The target was a STAS/SEC14 domain-containing protein from Adhaeribacter.

Target sequence: MITSLSTTVSLIKRTYIEIDYNAEAEWLYINWKGNITDEMGMVGCEDILLALHKYPVKKIINDNQHVHGRWAEGINNWLIHSWFPRFLGAGCFFMAWVQSPCPESQTSLEQALKYEIPNITILVFDDIETASAWLKEV

Starting nanobody, numbered sequentially along its chain: EVQLVESGGGLVQPGGSLRLSCVGSGRFLRRYIMGWYRQAPGQEPEFLARILGPNVLKYADSVKGRFTISRDLAKSTVYLQMDYLKPEDTAVYYCNADLGRRDGHAWGQGTQVTVSS

The two are predicted to dock like this:
Amino acid sequence: MITSLSTTVSLIKRTYIEIDYNAEAEWLYINWKGNITDEMGMVGCEDILLALHKYPVKKIINDNQHVHGRWAEGINNWLIHSWFPRFLGAGCFFMAWVQSPCPESQTSLEQALKYEIPNITILVFDDIETASAWLKEV
Amino acid sequence: EVQLVESGGGLVQPGGSLRLSCVGSGRFLRRYIMGWYRQAPGQEPEFLARILGPNVLKYADSVKGRFTISRDLAKSTVYLQMDYLKPEDTAVYYCNADLGRRDGHAWGQGTQVTVSS
């Protein structure tokens, strides 16, 4: 077996979010799973900031392929006014958002991103391969 | 379904300017990497400019300093400002959306630009 997995470090592992550091690519990989409540969303987003503090990188992959249902819109104001400013302050500027195939989850994404978020570039993708290609190009 | 419609082409004298527009169907240009290409008769398509994000722009060397790509998310529109036009800029100009490896590229119908002395 190839040992290329040695370039990936597991940082946080919860039932609803896993965060890995990819040393070769110099980005975080974030894998959300299941139906995400407001509390899970806030805790997971704080975990991302902790990971960025430990492994400062400019780029992340925000993988929602395993997310189901609508995730609650109750945290969007907190994301815009509290979390994203701190995300930028941690030195991260690029987010590849790999959207869920679930239409309800896509609706939640649309609502979350209808406002501009200054100084952070977020693009939406349907798969990891295209998201990764974009992150390597920027 | 992504549809792209270019406009703004026409006849212009050397040294003149044109602004091309590309209006896309689709709610988020954030889903697409957008660019401009051109093709003169008997030539292969030539890459001109590509927008990868608000502050991430790429240009072909042949047009750098003369052409500027930009976008207006509210209008679902990508622009190509072309200044100091030369006869060799005469071509059909195409807008492109890169939808990724799985879905490929979407192209507009093209708009003719003719630079004639």

All structures and binding outcomes described here were predicted by computation, and none was measured.

## Candidate 1

Phe28Val + Leu52Trp gave a far lower predicted affinity than the starting design, which remained the baseline. The binder's Phe28, in CDR1, had rested against target Glu110, and its Leu52, in CDR2, against target Trp134 and Glu137. The candidate could not be placed reliably, and neither swap could be blamed alone.

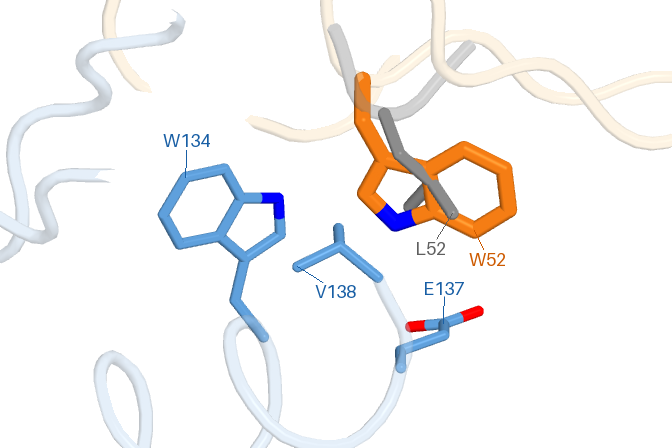
Leu52Trp overlaid on the earlier pose near target Trp134, Glu137 and Val138, with the old side chain gray, the new one orange and target residues blue. In every panel, a dashed line is a polar contact in that particular model; the text follows the consensus of the predictions, so the two can differ.

## Candidate 2

With Arg27Lys + Arg50Phe, predicted affinity fell steeply. The binder's Arg27 (CDR1) and Arg50 (CDR2) had formed salt bridges with target Glu110 and Glu137, respectively. Lysine retains a positive charge and phenylalanine does not, but without a dependable pose the fate of these contacts was unknown.

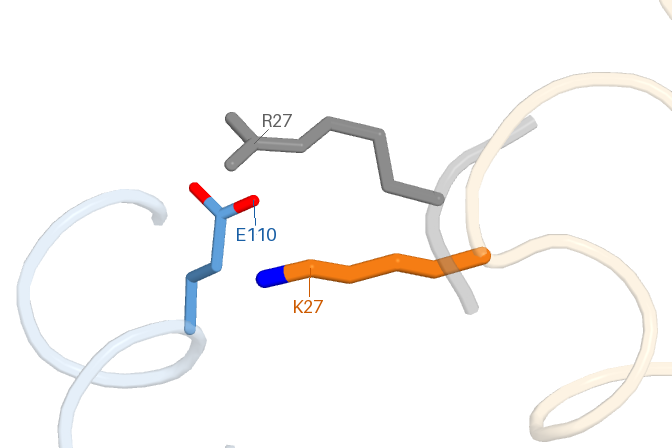
Arg27Lys overlaid on the earlier pose beside target Glu110.

## Candidate 3

Arg27Phe + Leu52Phe also left predicted affinity much lower, with no convincing binding mode. The swaps removed the charge paired with target Glu110 and enlarged the side chain lying against target Trp134 and Glu137. Either might have unsettled the interface.

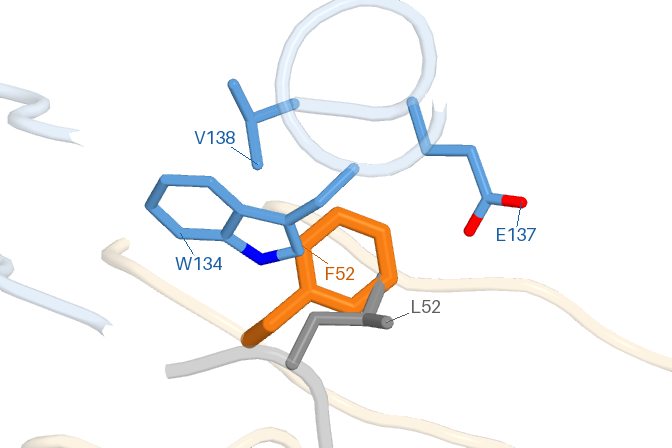
Leu52Phe with target Trp134, Glu137 and Val138.

## Candidate 4

The single CDR2 swap Val56Ile lowered predicted affinity sharply. Valine had nestled against target Phe94 and Val138. Isoleucine is only one methylene group larger, which suggested little room at this site, although the modelled complex was too uncertain to demonstrate a clash.

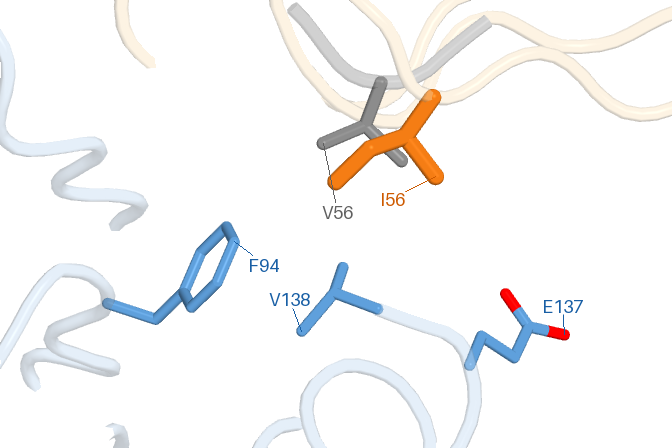
Val56Ile with target Phe94, Glu137 and Val138.

## Candidate 5

Predicted affinity was far lower after Arg27Tyr + Pro54Met, and no trustworthy pose emerged. Tyrosine could not reproduce the salt bridge to target Glu110. Methionine replaced a proline that had leaned on target Thr121 and may also have held CDR2 in shape.

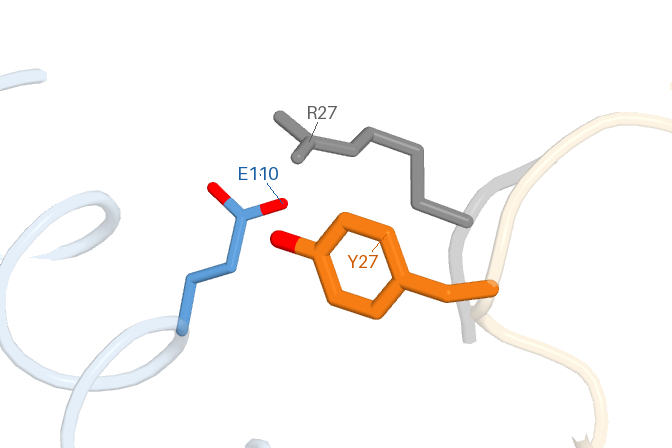
Arg27Tyr overlaid on the earlier pose beside target Glu110.

## Candidate 6

Arg30Tyr + Gly53Ser brought a large drop in predicted affinity. The binder's Arg30 (CDR1) had hydrogen-bonded to the backbones of target Tyr115 and Val124, while its Gly53 (CDR2) had only grazed target Thr121. The candidate's placement was uncertain, and the effects of the swaps could not be separated.

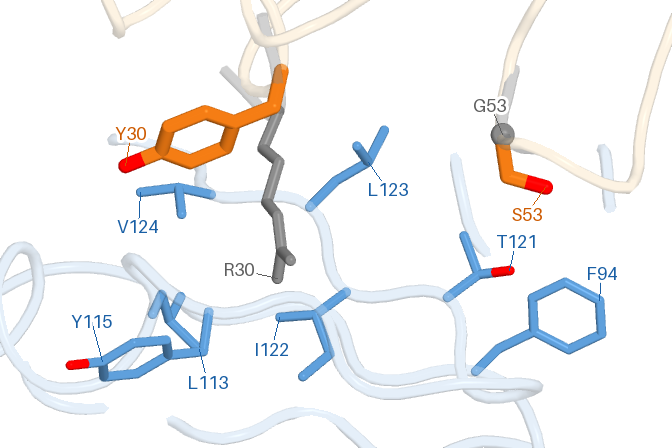
Arg30Tyr + Gly53Ser overlaid on the earlier pose near target Tyr115, Thr121 and Val124.

## Candidate 7

Tyr32Arg, in CDR1, gave a far higher predicted affinity and became the baseline. Tyrosine had made no consistent contact, whereas arginine hydrogen-bonded to the backbone of target Val124. Elsewhere, binder Arg27 gained a hydrogen bond to target Gln106, and binder Arg31 and Arg101 settled against target Leu123 and Glu129, respectively. A long, flexible donor reaching the target's strand may have helped seat the loops.

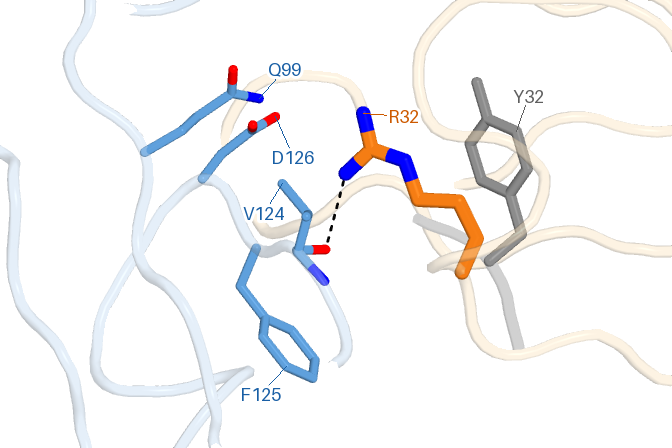
Tyr32Arg with target Gln99, Val124, Phe125 and Asp126.

## Candidate 8

Phe28Tyr lowered predicted affinity relative to the new baseline. Both rings lay against target Leu109, Glu110 and Val124. Tyrosine added a hydrogen bond to the backbone of target Gln106, but binder Arg27 lost its bond to target Thr107. That loss, or the cost of burying a hydroxyl, may have outweighed the gain.

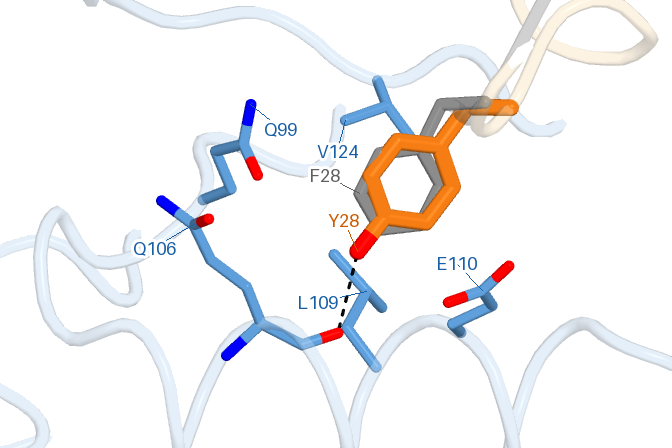
Phe28Tyr with target Gln106, Leu109, Glu110 and Val124.

## Candidate 9

The CDR1 pair Arg31Asn + Ile33Leu raised predicted affinity and was carried forward. Asparagine gave up several of arginine's contacts, including a salt bridge to target Glu116. It still touched target Leu113, kept the main-chain pairing with Val124 and added a hydrogen bond to the backbone of Ile122.

Leucine extended the packing at position 33 from target Leu123 and Trp134 to Phe125. Binder Leu99 and Arg101 gained backbone bonds to target Asp126, although binder Arg32 lost its bond to target Val124. A closer fit along the strand was a plausible explanation, but neither swap could be credited alone.

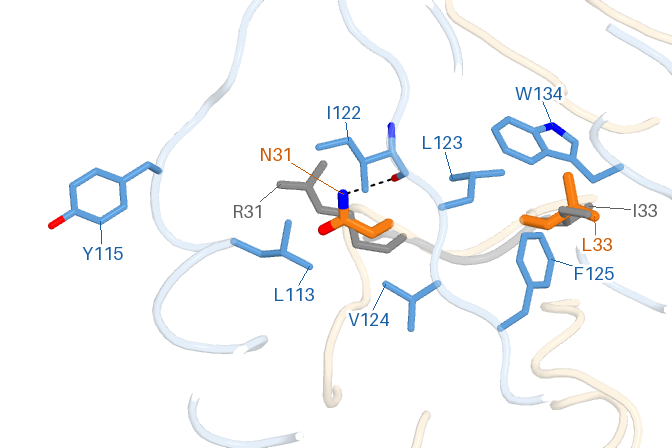
Arg31Asn + Ile33Leu with target Leu113, Ile122 to Phe125, and Trp134.

## Candidate 10

For Arg32Trp + Arg50Asp, predicted affinity was far below the baseline. Tryptophan packed against target Val124, which arginine had merely brushed, and binder Arg102 gained a salt bridge to target Asp126. Position 50, however, lost its bridge to target Glu137. Reversing the charge near that glutamate was a likely cost, though it was not tested alone.

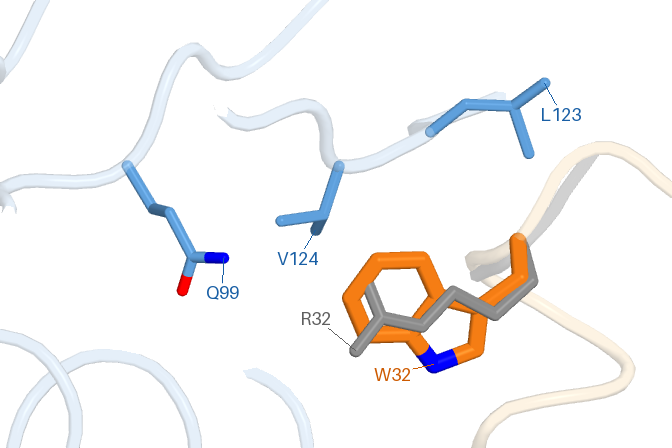
Arg32Trp with target Gln99, Leu123 and Val124.

## Candidate 11

Arg27Tyr + Arg50Trp greatly reduced predicted affinity and yielded no credible pose. The arginines had paired with target Glu110 and Glu137, and binder Arg27 had also hydrogen-bonded to target Gln106 and Thr107. Neutral aromatic rings were presumably poor substitutes beside these acidic helices.

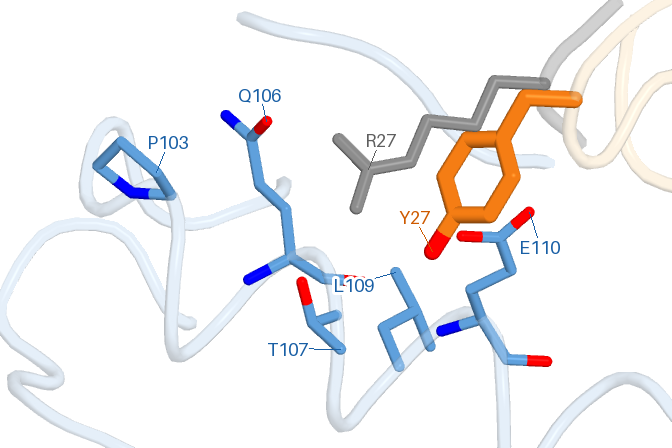
Arg27Tyr overlaid on the earlier pose near target Gln106, Thr107 and Glu110.

## Candidate 12

Predicted affinity rose with Gly53Ser + Asp103Ser, and both swaps entered the baseline. Binder Ser53 made fuller contact with target Thr121 than glycine had. In CDR3, Asp103 had held a negative charge close to target Asp126. Serine removed that charge, kept the backbone hydrogen bond and added one from its side chain. Better packing, relief of repulsion or both could have accounted for the gain.

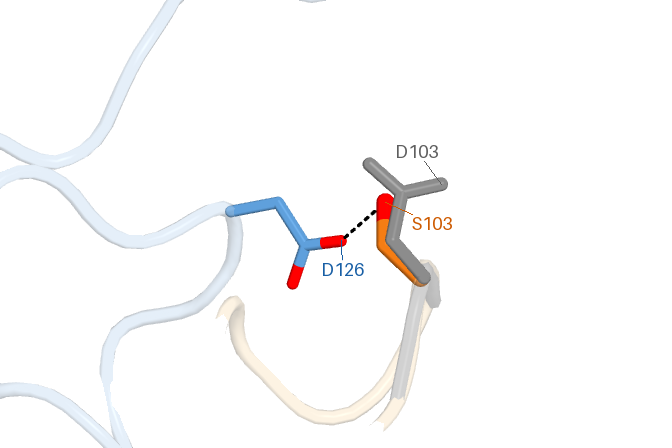
Asp103Ser beside target Asp126.

## Candidate 13

Asp98Phe + Ser103Lys, both in CDR3, left predicted affinity essentially unchanged and were not retained. Phenylalanine lay more fully against target Thr130, while lysine lost serine's hydrogen bonds to target Asp126. Binder Leu99 also lost its pairing with that aspartate. Gains and losses may have cancelled.

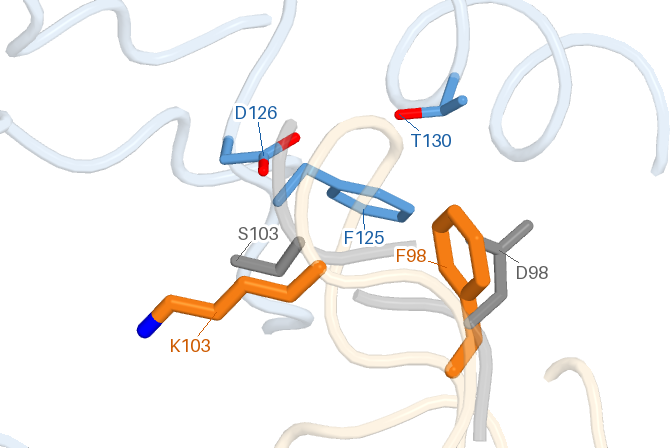
Asp98Phe + Ser103Lys with target Phe125, Asp126 and Thr130.

## Candidate 14

After Arg30Gly, predicted affinity was about the same, and the baseline stood. Arginine had hydrogen-bonded to the backbones of target Leu113 and Lys114, whereas glycine made no lasting contact. Those bonds apparently contributed little overall, perhaps because water could replace them.

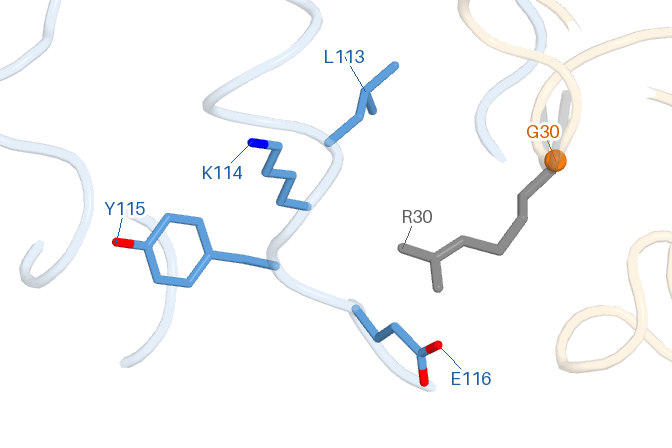
Arg30Gly with target Leu113, Lys114, Tyr115 and Glu116.

## Candidate 15

Gly100Asn, in CDR3, drove predicted affinity far lower. Asparagine pressed against target Thr130, which glycine had scarcely reached. Despite some new CDR1 contacts, binder Leu99 and Arg101 lost their backbone bonds to target Asp126, and binder Leu33 parted from target Phe125. The loop probably relied on glycine's small size or conformational freedom.

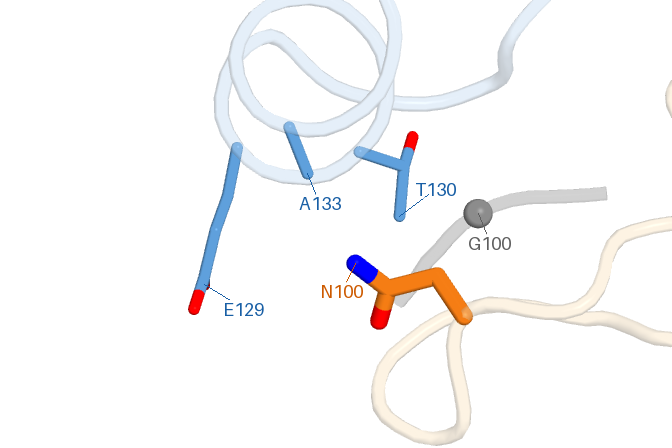
Gly100Asn near target Glu129, Thr130 and Ala133, with the old binder overlaid on the new pose.

## Candidate 16

Arg30Leu + Ser103Pro had a lower predicted affinity than the baseline. Neither new residue engaged the target steadily, so the bonds from position 30 to target Leu113 and Lys114, and from 103 to Asp126, disappeared. Main-chain pairing with that aspartate shifted from binder Leu99 to Gly100. Since position 30 had tolerated glycine, suspicion fell on proline, which lacks both a hydroxyl and an amide hydrogen, but a cost from leucine could not be excluded.

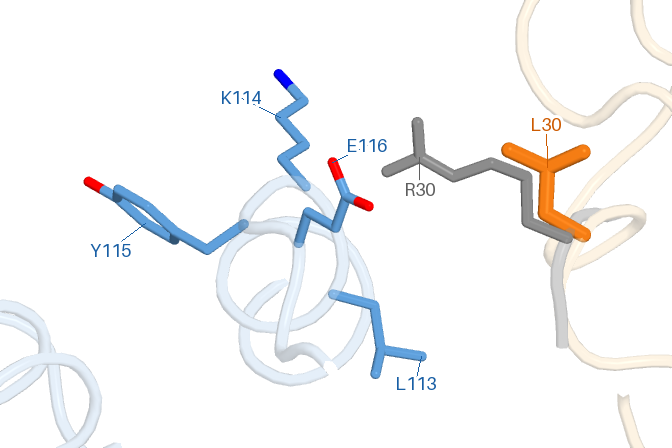
Arg30Leu with target Leu113, Lys114, Tyr115 and Glu116.

## Candidate 17

On its own, Arg32Trp lowered predicted affinity. Arginine had only skimmed target Gln99, Leu123 and Val124, and tryptophan only Leu123, so direct contacts explained little. The bulky ring may have acted indirectly, as binder Leu33 lost its packing against target Trp134. The decline was smaller than in candidate 10, consistent with an added cost of Arg50Asp there, although the baselines differed.

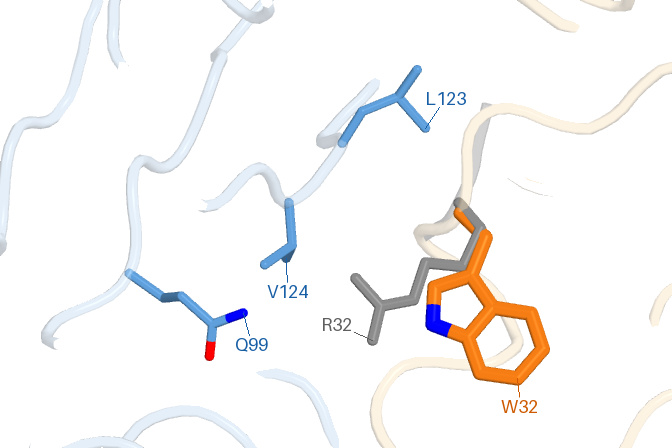
Arg32Trp with target Gln99, Leu123 and Val124.

## The resulting design

Candidate 12 was the best overall, with a far higher predicted affinity than the starting nanobody. It carried Arg31Asn + Tyr32Arg + Ile33Leu + Gly53Ser + Asp103Ser, and its interface was modelled with confidence.

Final sequence: EVQLVESGGGLVQPGGSLRLSCVGSGRFLRNRLMGWYRQAPGQEPEFLARILSPNVLKYADSVKGRFTISRDLAKSTVYLQMDYLKPEDTAVYYCNADLGRRSGHAWGQGTQVTVSS

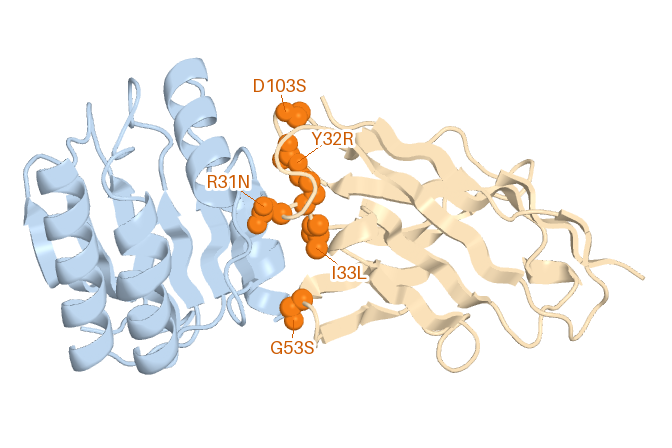
The final complex, with the target pale blue, the binder pale orange and side chains that differ from the start as orange spheres.

The predictions favored a binder that followed the target closely from Thr121 to Asp126. In CDR1, this meant Asn31 bonding to the strand's backbone, flanked by hydrophobic Phe28 and Leu33. Arginine was preferred over tyrosine or tryptophan at position 32, even though its hydrogen bond did not persist. In CDR2, Leu52 covered target Trp134 and the small Ser53 met target Thr121. In CDR3, the favored arrangement had glycine at 100 and a small, neutral donor at 103, with the backbones of Leu99, Arg101, Arg102 and Ser103 all bonding to target Asp126.

Around this core, positive side chains met the target's acids: binder Arg27 with Glu110, binder Arg101 with Asp127, and binder Lys58 with Glu137, which Arg50 had engaged in earlier baselines. Every candidate that replaced binder Arg27, Arg50 or Leu52 fared much worse, though always alongside a second swap. Single swaps gave clearer guidance: the predictions tolerated losing the side chain at binder position 30, but disfavored a hydroxyl on Phe28, tryptophan at 32, asparagine at 100 and, at least in the starting design, even the small step from valine to isoleucine at 56.